# Side-chain replacements in a nanobody against a Trm112 family protein

The starting design is a nanobody (VHH) modelled against a Trm112 family protein, where it lies across a helix near the N-terminus and the neighbouring loops.

Target sequence: MNSELLEIICCPETKQELLLAERDVVRKINRSIRDGAIKNRGGETVKERIDGGLIRKDGTVLYPIRKDIPILLIDESIKL

Starting nanobody: QVQLQESGGGLVQAGGSLRLSCAASGSFSSIEAMGWYRQAPGKQRELVAAIGSGGRTRYANSVKGRFTISRDNAANTVYLQMNSLKPEDTAVYYCNVLAFDGGRYLGAYWGQGTQVTVSS

Backbone model:
């Protein structure tokens, strides 16, 4: 996936800019997933690790990327 | 499948203008990002400009103030207005789009490329 075009994709909820998550953010989230300590915005405990994420510019929401597939669904997104 | 139709390239003298267009068609619910890349002989392909479905834009520093990207969301068409062209802008220009269906990424799709040649 081409990283420059990923950065221009908008949040489906607010139309804000999405930014590719840094590696340390992804690792932190994956630790929380492993520990069962994180729920998506649909209320489900997140059980599957992420390979990356797209973070909304306000810093409050991450949309997961798994196997190079961004998931632009509000209910699958993770509150930061 | 997503198909891309590019047009608008050609030969132009320095200081001139060209407008590129790229229309996306096929099986998708949305095109969330569209952009133009260019590749000169012996160089790597580089981003020229990108535009999101929400209208946010990004430009390479070398084209800021001279090039304008826009899109028609209803027609799934992206445009690149290229003004004040320089010989350094000579390259093959490629349309690139990121297609989604129901929030699910389908992939990145590339046009066949259109030659832009700027003579001094």
């Amino acid at each position: 996936m081409n990283s420059e075009l990923l950065e221009i994709i908008c949040c489906p909820e607010t139309k804000q800019e999405l930014l590719l998550a840094e590696r340390d953010v992804v690792r932190k989230i994956n630790r929380s997933i492993r520990d069962g300590a994180i729920k998506n915005r649909g209320g489900e405990t997140v059980k599957e690790r992420i390979d990356g994420g797209l973070i909304r510019k306000d810093g409050t929401v991450l949309y997961p990327i798994r196997k190079d597939i961004p998931i632009l669904l509000i209910d699958e997104s993770i509150k930061l | 499948q997503v198909q891309l139709q590019e047009s608008g390239g050609g030969l132009v003298q320095a200081g001139g203008s060209l407008r590129l267009s790229c229309a996306a068609s096929g099986s998708f619910s949305s095109i969330e990002a569209m952009g133009w890349y260019r590749q000169a002989p012996g160089k790597q392909r580089e981003l020229v400009a990108a535009i999101g479905s929400g209208g946010r834009t990004r430009y390479a520093n070398s084209v800021k103030g001279r090039f304008t990207i826009s899109r028609d969301n209803a027609a799934n068409t992206v445009y690149l207005q290229m003004n004040s062209l320089k010989p350094e802008d000579t390259a093959v220009y490629y349309c690139n789009v990121l297609a989604f269906d129901g929030g699910r990424y389908l992939g990145a799709y590339w046009g066949q490329g259109t030659q832009v040649t700027v003579s001094s």

All structures and binding effects are computed from modelled interfaces, and none is measured. Residues are numbered sequentially along each chain, not by an antibody scheme.

In the binder's CDR3, Asn96 and Leu98 rest on target Leu5, while Phe100 and Tyr105 reach the loop around target Pro70. In CDR2, Arg56 and Arg58 form salt bridges with target Glu17 and Glu7, respectively. Framework Tyr37 hydrogen-bonds to target Asn2 and Glu4. Each mutant is built on and compared with the incumbent, the best design so far. Below, residues belong to the binder unless labelled as the target's.

## R58N and L98R

Arg58 pairs with target Glu7, and Leu98 packs against target Leu5, Leu6 and Ile9. The R58N/L98R mutant shows essentially unchanged predicted binding, and the starting design stays. Asn58 hydrogen-bonds to the backbone of target Glu4, while Arg98 lies against target Met1 and Leu5. These contacts may offset the lost salt bridge and leucine packing.

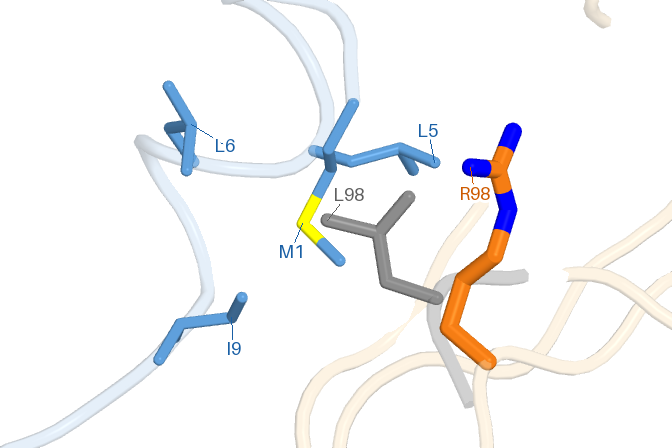
Close-up of L98R with target Met1, Leu5, Leu6 and Ile9, showing the old side chain in gray, the new in orange and target residues in blue. Throughout, dashed lines are the polar contacts of just the one model drawn; the discussion ignores those that don't recur across predictions.

## E32R and R56L

Glu32 in CDR1 touches target Ile9, and Arg56 lies on target Ile8 while pairing with target Glu17. Under E32R/R56L, predicted binding is worse. The mutant has no reliable modelled position. Leucine cannot form the salt bridge, a plausible cost, although the charge reversal at 32 may contribute.

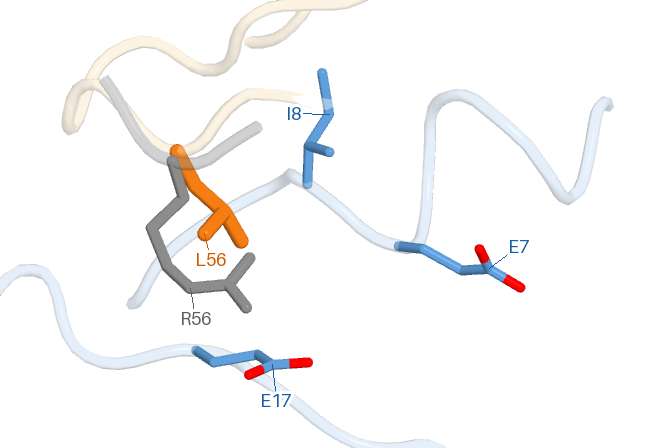
Close-up of R56L with target Glu7, Ile8 and Glu17.

## E32L and Y105F

Glu32 meets target Ile9, and Tyr105 rests against target Met1, Ile69 and Pro70. Per the model, binding after E32L/Y105F moves neither up nor down, so neither replacement is kept. Both new side chains retain the old partners, suggesting that the carboxylate and the tyrosine hydroxyl add little in this design.

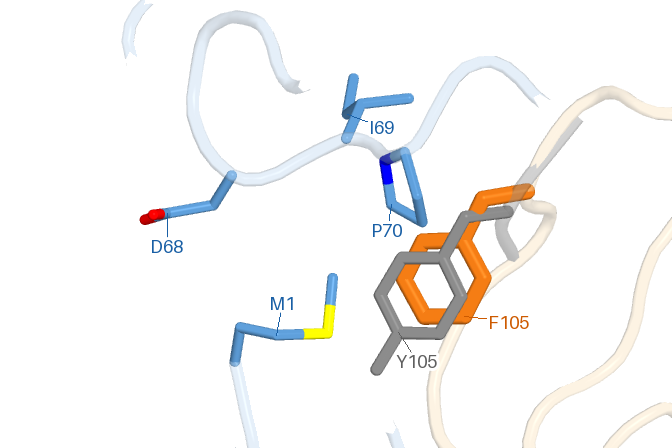
Close-up of Y105F with target Met1, Asp68, Ile69 and Pro70.

## A50V and L98W

Ala50 in CDR2 grazes target Leu5 and Ile8, while Leu98 sits on the same helix at target Leu5, Leu6 and Ile9. Predicted binding with A50V/L98W worsens, and the placement of the nanobody becomes uncertain. Both replacements add bulk against the helix, where room may be limited.

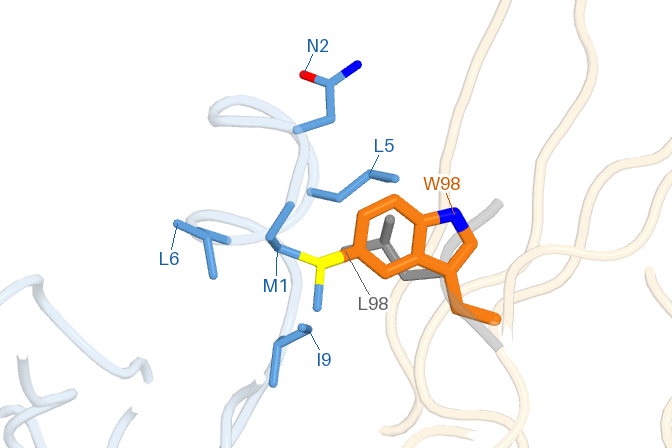
Close-up of L98W with target Met1, Asn2, Leu5, Leu6 and Ile9.

## A50E and G52S

Ala50 and Gly52 both lie at the edge of contact with target Ile8, and Ala50 also approaches target Leu5. Against the incumbent, A50E/G52S is predicted to bind more weakly. No dependable complex emerges. Glutamate would bring a charge beside a hydrophobic patch on an acidic helix, and serine may crowd a space that glycine leaves open.

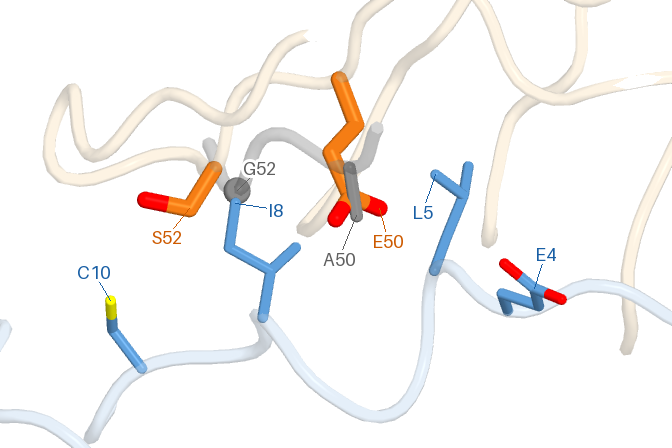
Close-up of A50E and G52S with target Glu4, Leu5, Ile8 and Cys10.

## L98M and G102N

Leu98 covers target Leu5, Leu6 and Ile9, whereas Gly102 only brushes target Leu73. The L98M/G102N mutant shows about the same computed binding and is not adopted. Met98 keeps the leucine's partners, Asn102 remains peripheral, and Ala33 gains contact with target Ile8. Flexible, similarly sized methionine appears to stand in for leucine.

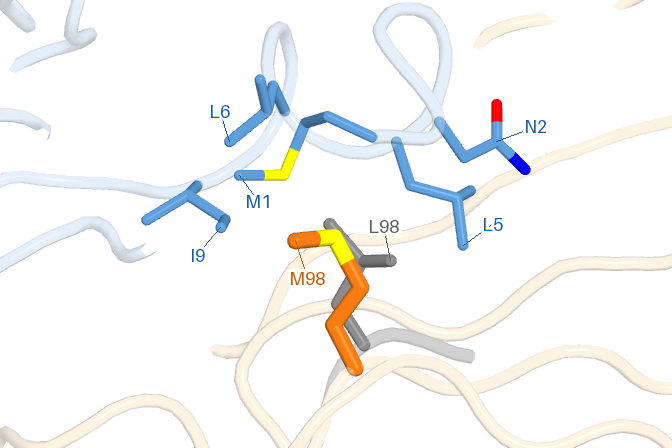
Close-up of L98M with target Met1, Asn2, Leu5, Leu6 and Ile9.

## L98R and Y105R

Leu98 packs on the target helix, and Tyr105 on target Met1, Ile69 and Pro70. Under L98R/Y105R, modelled binding is worse, with no well-defined arrangement. Because Arg98 is tolerated alongside R58N, suspicion falls on losing the ring at 105, or on placing two new positive charges in CDR3.

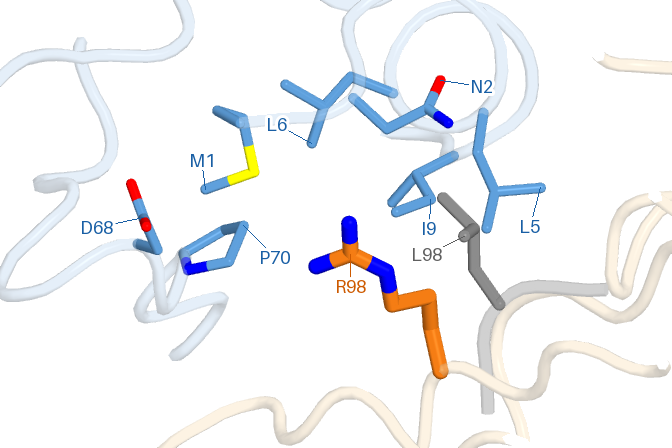
Close-up of L98R with target Met1, Asn2, Leu5, Leu6, Ile9, Asp68 and Pro70.

## I51L and Y105K

Ile51 in CDR2 makes only glancing contact with target Ile8, and Tyr105 spans target Met1, Ile69 and Pro70. Per the model, binding after I51L/Y105K moves downward. The complex cannot be placed with confidence. A charged chain again replaces a ring on a nonpolar surface, a likely mismatch, though I51L could also disturb CDR2.

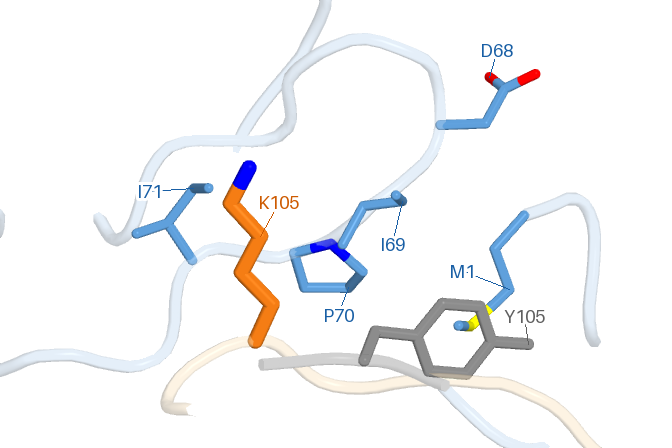
Close-up of Y105K with target Met1, Asp68, Ile69, Pro70 and Ile71.

## G54M and L98E

Gly54 in CDR2 scarcely reaches target Cys10, and Leu98 contacts target Leu5, Leu6 and Ile9. Predicted binding with G54M/L98E improves, and this mutant becomes the incumbent. Met54 extends onto target Cys10 and Lys15, while Glu98 lies against target Met1 and Leu5. Ala33 gains target Ile8 and Arg58 gains target Glu4, although Glu32, Tyr37 and Asn96 each lose a contact. Methionine probably covers previously unused surface, and glutamate may suit the N-terminal end of the helix, but their contributions cannot be separated.

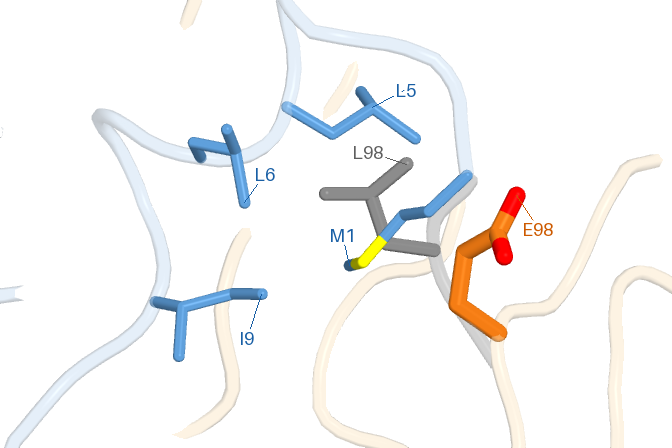
Close-up of L98E with target Met1, Leu5, Leu6 and Ile9.

## G52F and E98W

Gly52 sits just off target Ile8, and Glu98 rests on target Met1 and Leu5. Relative to the incumbent, G52F/E98W is predicted to bind far more weakly. The model offers no trustworthy placement. Large rings at both sites may keep the nanobody from seating on the helix, consistent with the earlier mutant carrying Trp98.

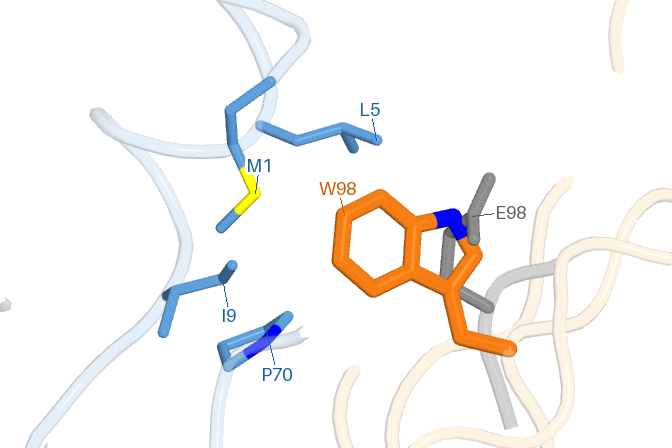
Close-up of E98W with target Met1, Leu5, Ile9 and Pro70.

## M54S and R56N

Met54 packs against target Cys10 and Lys15. Arg56 now hydrogen-bonds to the backbone of target Glu7 and Ile9 and lies along target Ile8 and Glu17. The M54S/R56N mutant shows poorer predicted binding. Ser54 hardly touches the methionine's partners, and Asn56 makes only a hydrogen bond to the backbone of target Ile8. Other contacts rearrange in both directions, but lost reach from CDR2 is the likeliest cause.

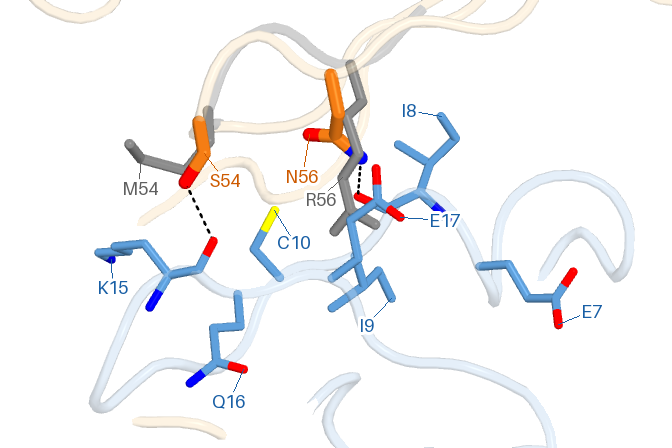
Close-up of R56N and M54S with target Glu7, Ile8, Ile9, Cys10, Lys15, Gln16 and Glu17.

## I51W and E98F

Ile51 is marginal to target Ile8, while Glu98 contacts target Met1 and Leu5. Under I51W/E98F, computed binding is far worse, and no convincing complex forms. Phenylalanine may fit position 98 as poorly as tryptophan seems to, and Trp51 could distort the base of CDR2.

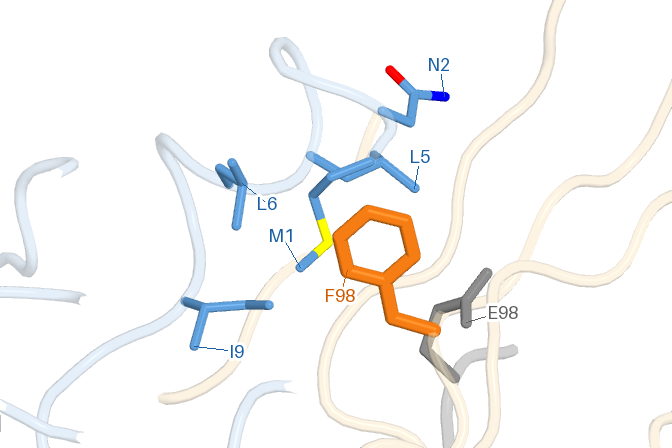
Close-up of E98F with target Met1, Asn2, Leu5, Leu6 and Ile9.

## R58N and G103L

Arg58 now forms a salt bridge with target Glu4, and Gly103 in CDR3 makes a backbone-to-backbone hydrogen bond with target Leu72. Per the model, binding after R58N/G103L moves sharply downward. The binding geometry is unresolved. Since the earlier R58N mutant holds level, branched leucine may fit poorly at 103, though the salt bridge could matter more in this incumbent.

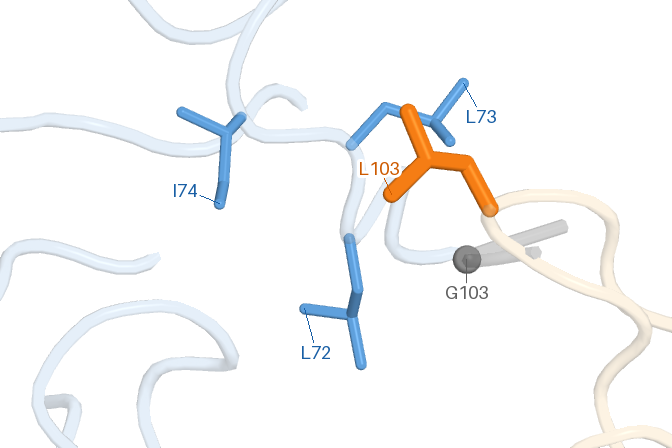
Close-up of G103L, with the mutant laid onto the earlier design's pose, showing target Leu72, Leu73 and Ile74.

## G102R and G103M

Gly102 skims target Leu73, and Gly103 bonds through its backbone to target Leu72. Predicted binding with G102R/G103M improves, and both replacements are carried forward. Met103 exchanges the backbone bond for packing on target Pro12 and Leu72. Arg102 stays at the margin, and Phe100 loses target Pro70. Unbranched methionine may reach a hydrophobic patch that leucine cannot comfortably occupy, although an effect of Arg102 is not excluded.

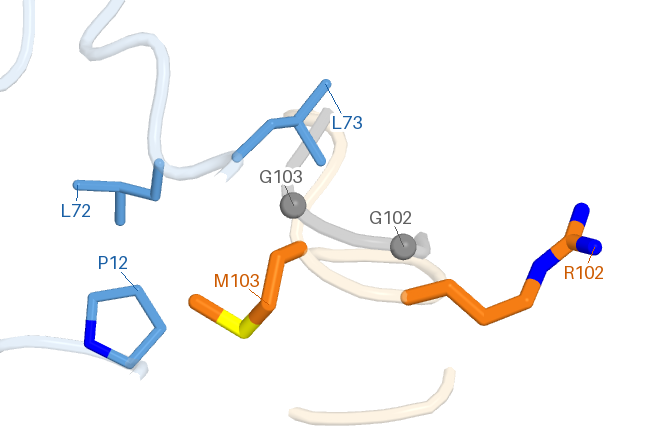
Close-up of G103M and G102R with target Pro12, Leu72 and Leu73.

## R56Y and E98G

In this incumbent, Arg56 pairs with target Glu17, lies along target Glu7 and Ile8, and hydrogen-bonds to the former's backbone at Glu7. Glu98 packs on target Met1 and Leu5 and hydrogen-bonds to the side chain and backbone of target Asn2. Against the incumbent, R56Y/E98G is predicted to be much weaker. It yields no credible placement, probably because polar anchors in both CDR2 and CDR3 disappear together.

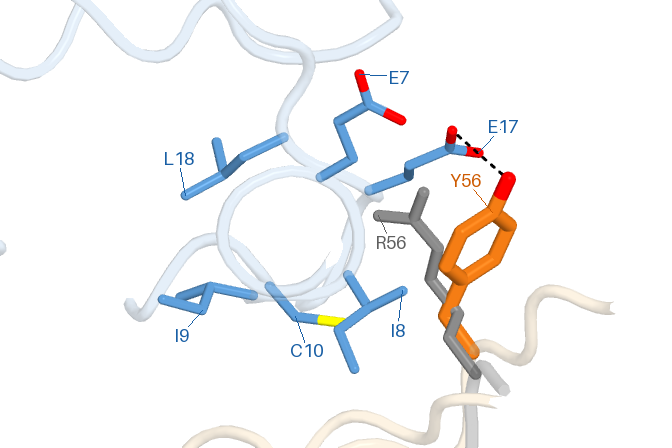
Close-up of R56Y with target Glu7, Ile8, Ile9, Cys10, Glu17 and Leu18.

## M103G and Y105P

Met103 covers target Pro12 and Leu72. Tyr105 touches target Met1 and Ile69 and hydrogen-bonds to that methionine's backbone. The M103G/Y105P mutant shows much poorer predicted binding. Gly103 recovers its backbone bond to target Leu72 but gives up the packing, and Pro105 retains only target Ile69. Phe100 picks up target Met1 and Arg58 regains a salt bridge with target Glu4, apparently without compensating. Proline may also constrain CDR3 unfavorably.

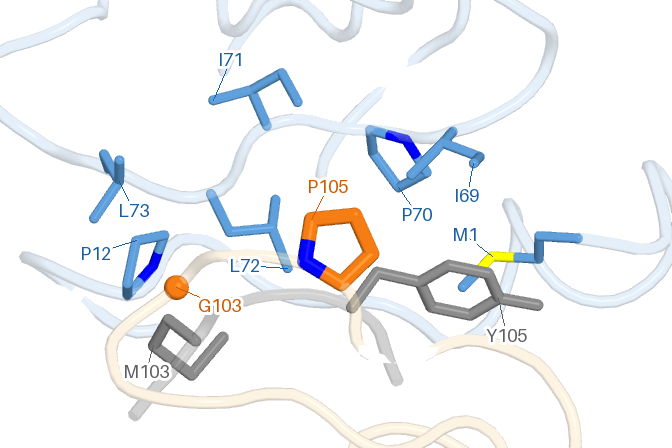
Close-up of M103G and Y105P with target Met1, Pro12, Ile69, Pro70, Ile71, Leu72 and Leu73.

## R56K and N96L

Arg56 engages target Glu7, Ile8 and Glu17, while Asn96 hydrogen-bonds to target Asn2. Under R56K/N96L, predicted binding is better, making this mutant the incumbent. Lys56 preserves the arginine's contacts, including the salt bridge. Leu96 and framework Leu47 now pack on target Leu5, while Tyr37 loses its bond to target Asn2. Fuller burial of that target leucine is a plausible explanation, though neither replacement is tested alone.

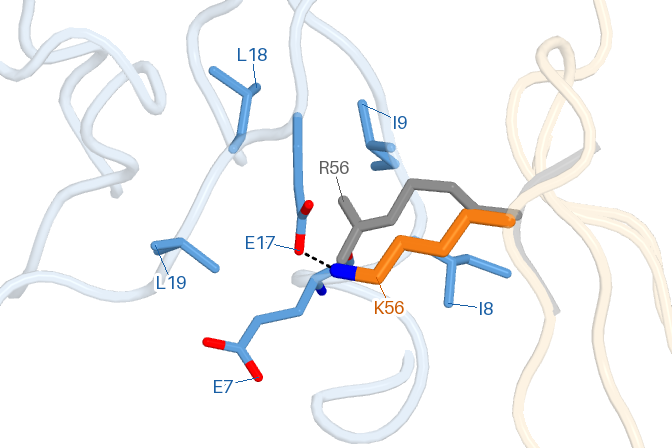
Close-up of R56K with target Glu7, Ile8, Ile9, Glu17, Leu18 and Leu19.

## K56Y and E98M

Lys56 holds the salt bridge to target Glu17 and a hydrogen bond to the backbone of target Glu7, and Glu98 bonds to target Asn2. Per the model, binding after K56Y/E98M falls steeply. Tyr56 merely packs on target Cys10 and Glu17. Met98 settles on target Leu5, Leu6 and Ile9, as the original leucine does, and Tyr105 loses its bond to target Met1. Despite a salt bridge from Arg58 to target Glu7 and some added CDR3 packing, the lost polar contacts appear to dominate.

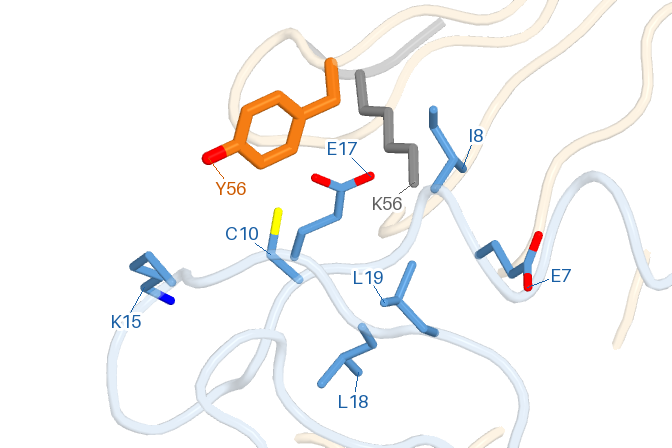
Close-up of K56Y with target Glu7, Ile8, Cys10, Lys15, Glu17, Leu18 and Leu19.

## The resulting design and the target's preferences

The best design overall carries G54M, R56K, N96L, L98E, G102R and G103M. It is predicted to bind far better than the start, with moderate confidence in the modelled interface.

Final nanobody: QVQLQESGGGLVQAGGSLRLSCAASGSFSSIEAMGWYRQAPGKQRELVAAIGSMGKTRYANSVKGRFTISRDNAANTVYLQMNSLKPEDTAVYYCLVEAFDRMRYLGAYWGQGTQVTVSS

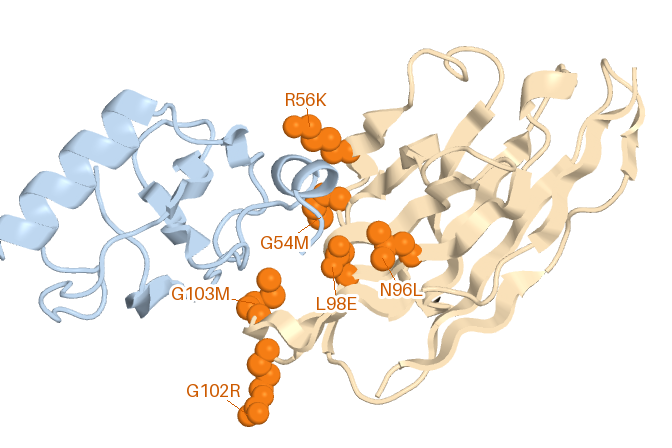
The whole final complex, with the target in pale blue, the binder in pale orange and side chains that differ from the start as orange spheres.

Because replacements come in pairs, preferences at single positions remain inferences. The predictions favor nonpolar cover for the target helix, with Ala33, Leu47 and Leu96 around target Leu5. They also favor long, flexible side chains at the edges: Met54 on target Cys10 and Lys15, and Met103 on target Pro12 and Leu72, which Phe100 also touches.

Among polar contacts, they favor lysine or arginine at 56, reaching target Glu17 and the backbone of target Glu7. Glutamate at 98 suits target Asn2 while packing on target Met1 and Leu5. Position 105 appears to need an aromatic ring against target Met1 and Ile69.

The predictions disfavor mutants with larger residues at 50 or 52, large rings at 51 or 98, an uncharged residue at 56, leucine at 103, or a basic residue or proline at 105.